Engineer: The target is the damage-inducible protein DinB from a Rhodothermaceae bacterium: MSIDPLDLAFGDMEYEFAVTRKMLSRVPDDCFDWRPHDKSWTMGQLACHVVDLLWWGVITLEEDGIDMSQPWPKTEASTQAELMAKYEGNEKQLREVLDRTTMGTLEEPWTLSYGEQVFFTEPKWVVFRRFVISHVVHHRAQLSVYLRMNDVPLPGSYGPSADEN

The starting nanobody is: QVQLQESGGGLVQAGGSLRLSCAASAALSSFNVVGWYRQAPGKERAAAAAAWNDGKTWAADSVKGRFTISRDNAKNTVYLQMNSLKPEDTAVYYCAAIDPFEFRVQYWGQGTQVTVSS

The two are predicted to dock like this:
């Protein structure tokens, strides 16, 4: 048995994305506009954002940064079917990029900016771990609360839920 | 729900000036980056100018030197001073609050029309 450095850094990714996929597949079509508070995202906004984080993962690995003063794609799904189709497309693209990603790539700097104003520059592995993998888990957890508040059965995450083993 | 409300648009001759205002329903200081976007007919919405809490500003190359963004935290208002206006500046102008660490525009205004006649 050997320990791959990529597995040490990102070995939880497959598990986390599998749970995320199941969670997204539970979003009811009639709940996309629901929100728990006037200052909160709607369920649709939150779910679409989770989907877009996978695309930001692709950008993290393939580009040297992003300039937020330029346009970027944004998921605007309004049904579960649209949401899942976009998720699956982004996941496929991310897997293809990861298959060709090396440790050398992961050490390269990545910069988030708005025009010439830099928000941060960090190694790609830091950006991917913090702003993609951990970020997906963070917002997925918010989504699970949204779903429960709407009486939607939840999949298990790190163990069974009240609805699943 | 946080609201951004634009005003000050209208019809102006080329070479003229307008000042756009954007009133926020929440404390302006709670938004690290606020900005103005514009959408010309048949084009994508594009960033025109942005202002940070720390006083830094940015303007797109197409408007640099002509447009000046400013914040008045006491009035919860963002301004866009537009000078030396050109017909190509004709667009709907939108106020925006940007959340860079979520990679998104958090709030949009409803837009105000600016029309520059030659």
């Amino acid at each position: 048995m050997s320990i791959d450095p990529l597995d040490l850094a990102f070995g939880d990714m497959e598990y986390e994305f599998a749970v995320t996929r199941k969670m997204l597949s539970r979003v009811p079509d009639d709940c996309f506009d629901w929100r728990p508070h006037d200052k909160s995202w709607t369920m649709g906004q939150l779910a679409c954002h989770v989907v877009d984080l996978l695309w930001w993962g692709v950008i993290t690995l393939e580009e040297d940064g992003i300039d937020m003063s330029q346009p970027w794609p944004k998921t605007e799904a309004s049904t579960q079917a649209e949401l899942m189709a976009k998720y699956e497309g982004n996941e496929k693209q991310l897997r293809e990029v990861l298959d060709r990603t090396t440790m050398g790539t992961l050490e390269e700097p990545w910069t988030l900016s708005y025009g010439e104003q830099v928000f941060f520059t960090e190694p790609k592995w830091v950006v991917f771990r913090r702003f993609v993998i951990s970020h997906v888990v963070h917002h997925r957890a918010q989504l699970s609360v949204y779903l429960r508040m709407n009486d939607v059965p939840l999949p298990g995450s790190y163990g069974p839920s009240a609805d699943e083993n | 729900q946080v609201q951004l409300q634009e005003s000050g648009g209208g019809l102006v001759q080329a070479g003229g000036s307008l000042r756009l205002s954007c009133a926020a329903s929440a404390a302006l200081s709670s938004f690290n980056v606020v900005g103005w976007y514009r959408q010309a007919p048949g084009k994508e919405r594009a960033a025109a100018a942005a202002a940070w809490n720390d006083g830094k500003t940015w303007a797109a190359d197409s408007v640099k030197g002509r447009f000046t963004i400013s914040r008045d935290n006491a009035k919860n208002t963002v301004y866009l001073q537009m000078n030396s206006l050109k017909p190509e500046d004709t667009a709907v102008y939108y106020c925006a609050a940007i959340d860079p660490f979520e990679f998104r525009v958090q709030y949009w205004g409803q837009g105000t029309q600016v029309t520059v006649s030659s």

Where does it sit?

Analyst: Its CDR3 meets the target's helices, including His49, His135 and His139, while CDR2 and the framework cover strands bearing the target's Tyr114 and Phe119. Numbering is sequential along each chain, with no antibody scheme. All structures and binding effects here are computed, not measured.

Engineer: Take F103D with R104Y, in CDR3. Phe103 rests against the target's Trp56, Leu112 and Phe131, and Arg104 against its Trp41.

Analyst: That is expected to be a much weaker binder, with no reliable placement. Burying a charge among hydrophobic residues may be responsible, though the edits aren't separated.

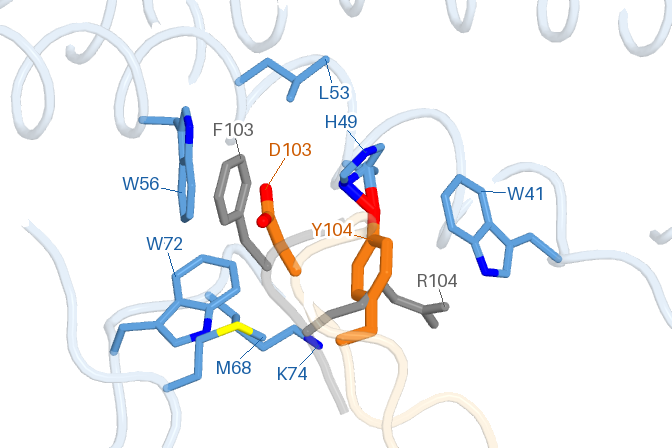
F103D and R104Y near target Trp41 and Trp56, with old side chains gray, new ones orange and target residues blue. Dashes in these pictures mark polar contacts in a single prediction; the text goes by what most predictions agree on, which may be fewer bonds.

Engineer: What about W58D with E102N? CDR2's Trp58 touches target Ser69, Tyr114 and Gly115 and hydrogen-bonds to Glu116. CDR3's Glu102 hydrogen-bonds to the target histidines.

Analyst: Expect a far weaker binder. No dependable complex emerges, perhaps because an aromatic surface and a charged anchor disappear together.

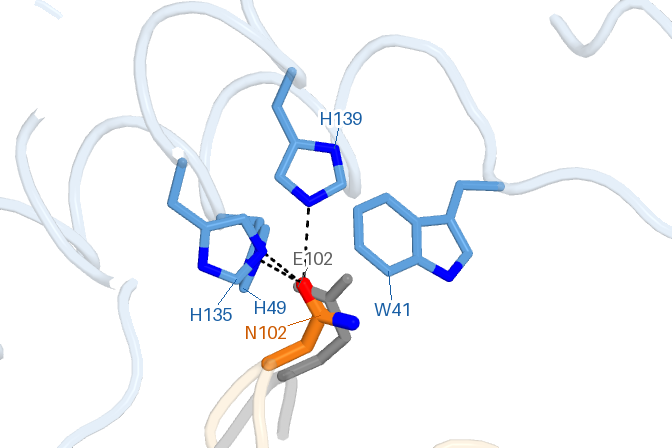
E102N beside target His49, His135 and His139.

Engineer: And N32K with E102Y? CDR1's Asn32 grazes target Phe119, while Glu102 holds those histidines.

Analyst: Again, a much weaker binder is predicted, and its position is uncertain. Tyrosine probably cannot replace the carboxylate, although N32K may contribute.

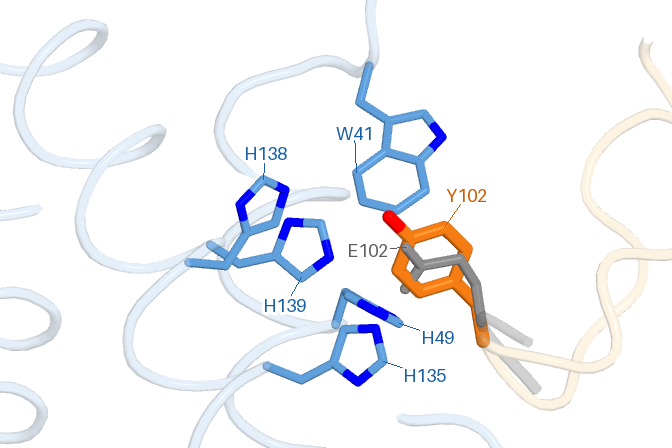
E102Y beside target His49, His135 and His139.

Engineer: What does R104Y do alone, where arginine lies against target Trp41?

Analyst: It is expected to give a weaker binder. Tyrosine still touches Trp41, so the contacts don't explain the decline.

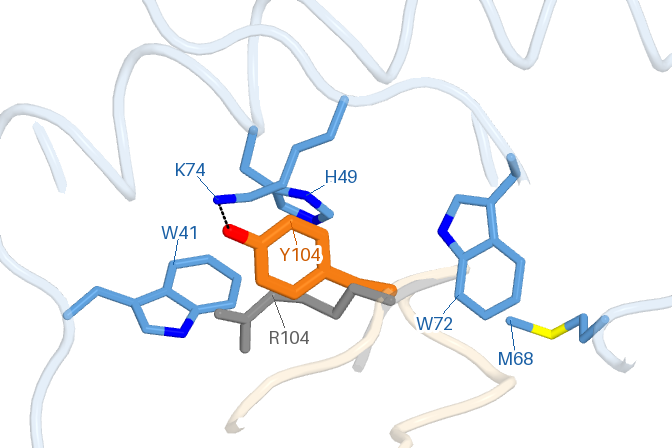
R104Y near target Trp41 and Lys74.

Engineer: This round is W52Y, in CDR2. The tryptophan contacts target Tyr114, Gln117 and Phe119.

Analyst: This is expected to be a stronger binder, and it becomes the parent sequence. Tyrosine gives up Phe119, keeps the other contacts and hydrogen-bonds to Tyr114's backbone. Binder Val33 also reaches Tyr114, suggesting that the smaller ring allows a closer fit.

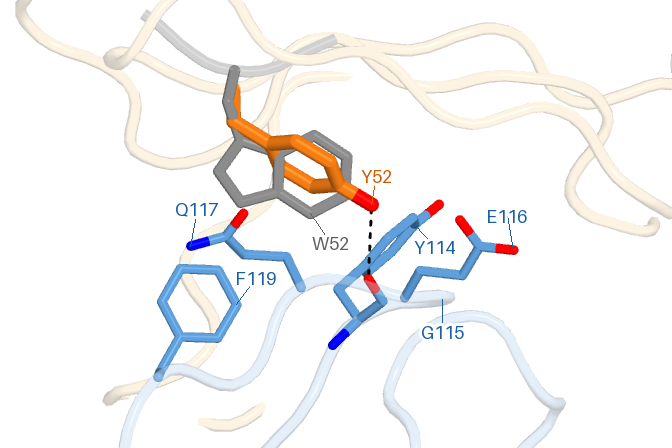
W52Y beside target Tyr114, Gln117 and Phe119.

Engineer: Then Y52R, replacing that ring on target Tyr114 and Gln117?

Analyst: The prediction is a much weaker binder. Arginine instead touches target Phe119 and bonds to Val118's backbone, while binder Val33 loses Tyr114. A flexible, charged chain seems to cover these strands less well than a ring.

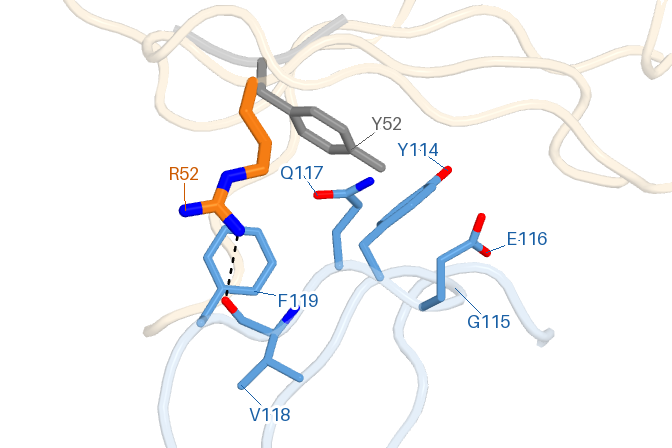
Y52R near target Tyr114, Val118 and Phe119.

Engineer: Consider Y52D with F103P. Tyr52 holds target Tyr114 and Gln117, and Phe103 sits among target Leu53, Trp56, Met68, Leu112 and Phe131.

Analyst: A far weaker binder is expected, with no trustworthy docked structure. Removing both rings probably costs packing, and proline may distort CDR3.

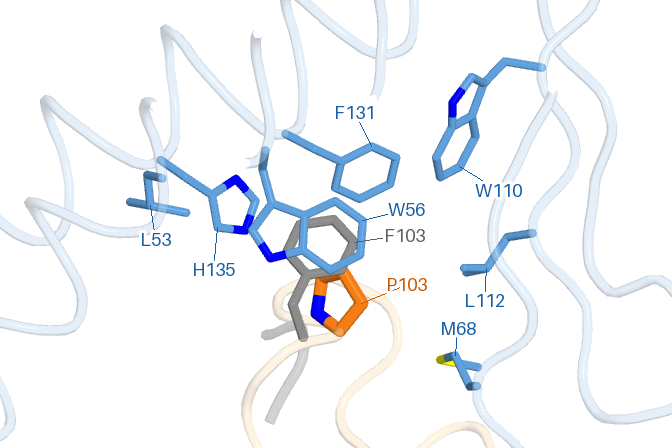
F103P among target Trp56, Leu112 and Phe131.

Engineer: How about W58F with F103W? Trp58 lies along target Ser69 and Tyr114 through Glu116, and Phe103 occupies that hydrophobic patch.

Analyst: Together they are predicted to make a weaker binder. Trp103 reaches additional target residues, including Trp110 and Val127, but target Glu116 loses both its contact with position 58 and its salt bridge to binder Lys64. Those losses or the added bulk could be responsible.

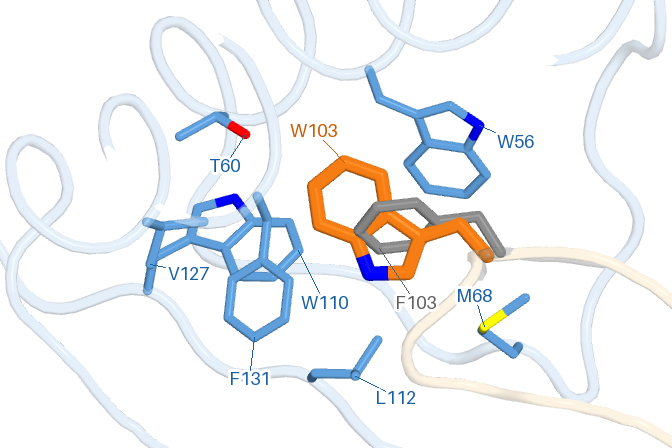
F103W among target Trp56, Trp110 and Phe131.

Engineer: And Y52P with P100I? Tyr52 bonds to target Tyr114's backbone, and CDR3's Pro100 touches target Leu112 and Phe119.

Analyst: That is expected to be a weaker binder. Ile100 adds target Met68 and Tyr114, but Pro52 retains only Gln117. The extra packing may not repay the lost aromatic ring.

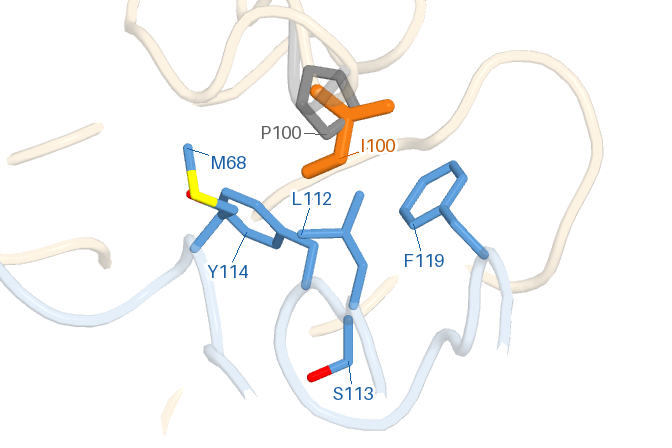
P100I near target Met68, Tyr114 and Phe119.

Engineer: What of Y52W with R104D? Tyr52 meets target Tyr114 and Gln117, and Arg104 meets target Trp41.

Analyst: Expect a weaker binder. Asp104 forms a salt bridge with target Lys74, but restoring tryptophan removes the backbone hydrogen bond and Val33's contact with Tyr114. That reversal could mask any benefit from the acid.

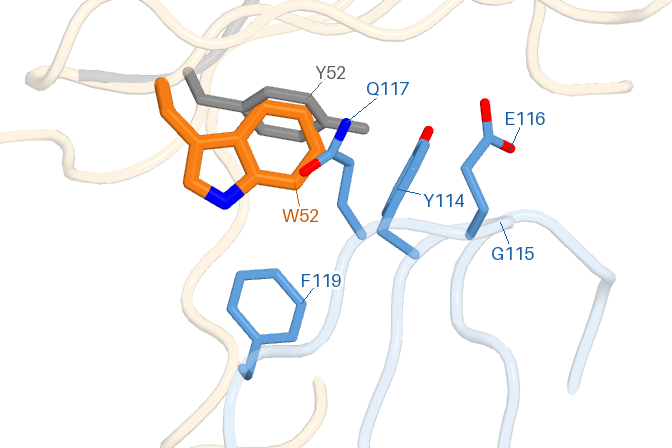
Y52W beside target Tyr114, Gln117 and Phe119.

Engineer: This round pairs F103L with R104Y. Phe103 occupies the patch around target Trp56, Leu112 and Phe131, while Arg104 leans on target Trp41.

Analyst: The result is expected to be a stronger binder, so both edits join Tyr52 in the parent sequence. Leu103 contacts target Trp55, Trp56, Ile66 and Met68, and its backbone hydrogen-bonds to Trp72. Tyr104 touches target Trp41, His49 and Lys74. Since R104Y alone was unfavorable earlier, leucine may reseat the loop in a way that suits tyrosine, but F103L isn't tested alone.

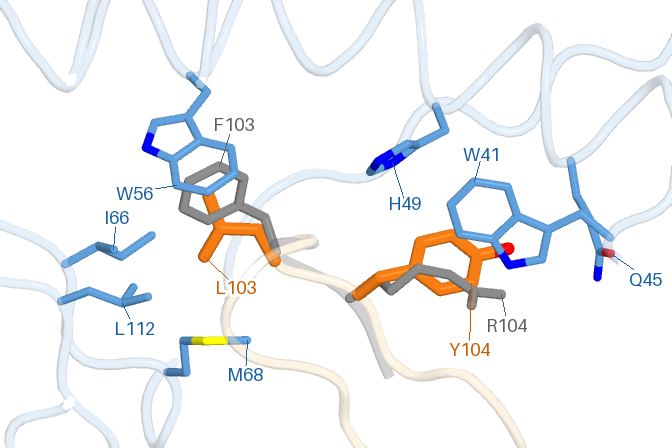
F103L and R104Y near target Trp41, Trp56 and Ile66.

Engineer: What about V33W with K56T? CDR1's Val33 contacts target Tyr114 and Phe119, and CDR2's Lys56 just brushes target Gln117.

Analyst: A weaker binder is predicted. Both new residues touch Gln117, but binder Tyr52 loses its hold on Tyr114 and Gln117. The bulky tryptophan probably crowds it out.

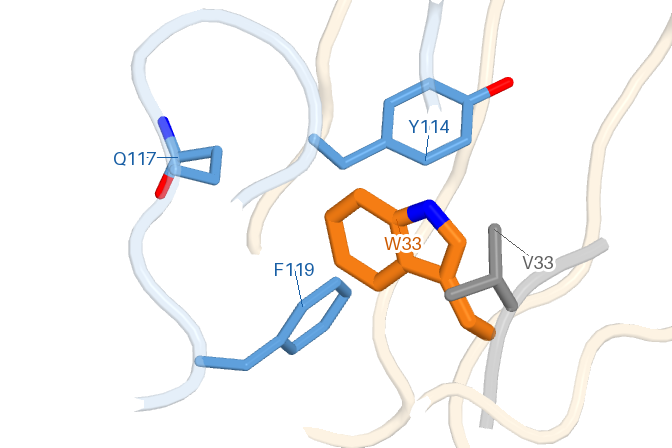
V33W beside target Tyr114, Gln117 and Phe119.

Engineer: And W58P with D99S? Trp58 covers target Ser69 and Tyr114 through Glu116, while CDR3's Asp99 scarcely reaches target Met68.

Analyst: This is expected to be a much weaker binder. Neither replacement keeps a consistent contact, and the nanobody shifts. Losing the broad ring, or straining the backbone with proline, is a plausible cause, though D99S may matter too.

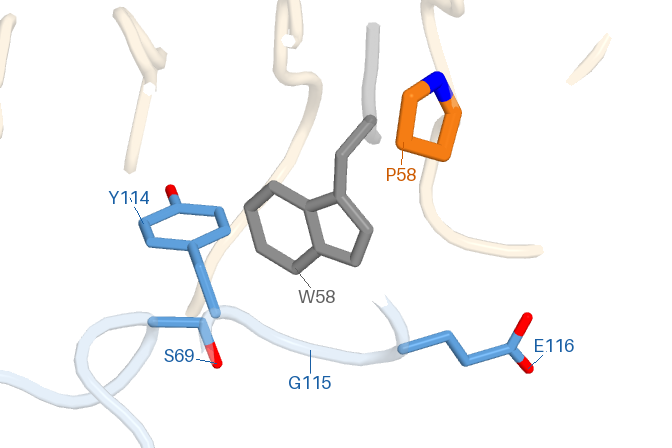
W58P near target Ser69, Tyr114 and Glu116.

Engineer: Take E102S by itself. Glu102 touches target Trp41 and hydrogen-bonds to His49, His135 and His139.

Analyst: That single edit is predicted to yield a far weaker binder. Serine only skims His135, and neighboring Leu103 loses target Ile66 and Met68. Glutamate's reach and charge appear to anchor the loop, consistent with the asparagine and tyrosine rounds.

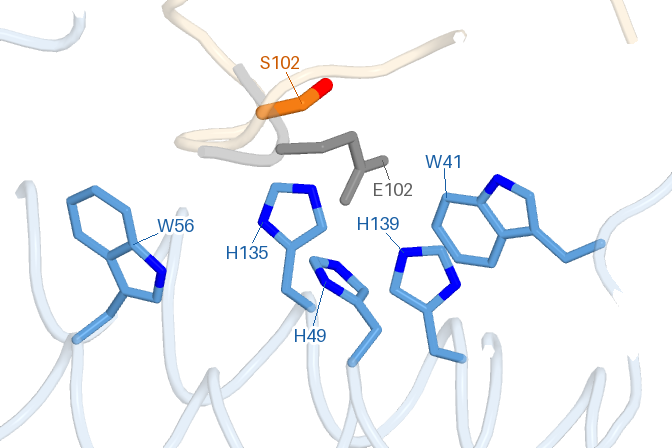
E102S beside target His49, His135 and His139.

Engineer: How about Y52F with Y104E? Tyr52 bonds to target Tyr114's backbone and touches Gln117. Tyr104 contacts target Trp41, His49 and Lys74.

Analyst: A stronger binder is expected, and both edits are kept. Phe52 loses the hydrogen bond but covers target Tyr114, Gln117 and Phe119. Glu104 hydrogen-bonds to His49 and forms a salt bridge with Lys74, which may outweigh repulsion from the target's nearby Asp52. Neither edit can be credited alone.

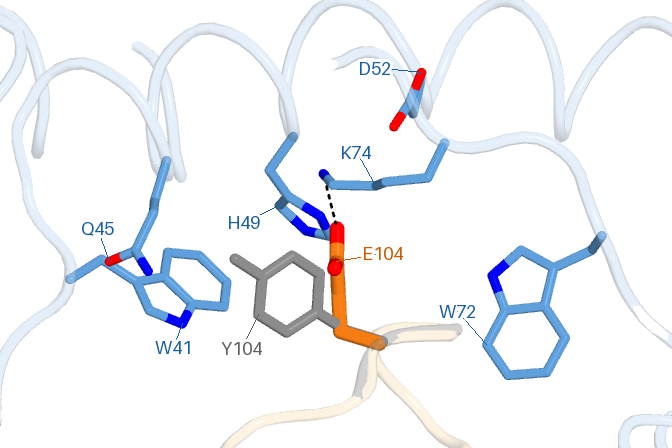
Y104E near target His49, Asp52 and Lys74.

Engineer: Which design comes out best overall?

Analyst: The one carrying W52F, F103L and R104E relative to the start: QVQLQESGGGLVQAGGSLRLSCAASAALSSFNVVGWYRQAPGKERAAAAAAFNDGKTWAADSVKGRFTISRDNAKNTVYLQMNSLKPEDTAVYYCAAIDPFELEVQYWGQGTQVTVSS

It is expected to be a much stronger binder than the original, with a confidently modelled interface.

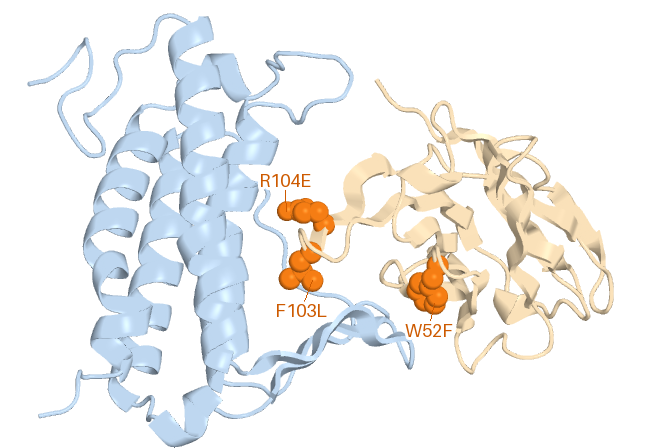
The final complex, with the target pale blue, the binder pale orange and the changed side chains as orange spheres.

Engineer: So what does this target want?

Analyst: The predictions favor glutamate at binder position 102, facing the target histidines. Beside it, they favor leucine at 103 against target Trp56, Ile66 and Met68, and glutamate at 104 toward His49 and Lys74, though both choices come from paired edits. Around target Tyr114, they prefer a single aromatic ring at 52, with small Val33 and broad Trp58 retained.

They disfavor replacing Glu102 or putting arginine at 52. Paired edits also caution against aspartate or proline at 52, 58 and 103, and against bulk at 33 that adds contacts at a neighbor's expense.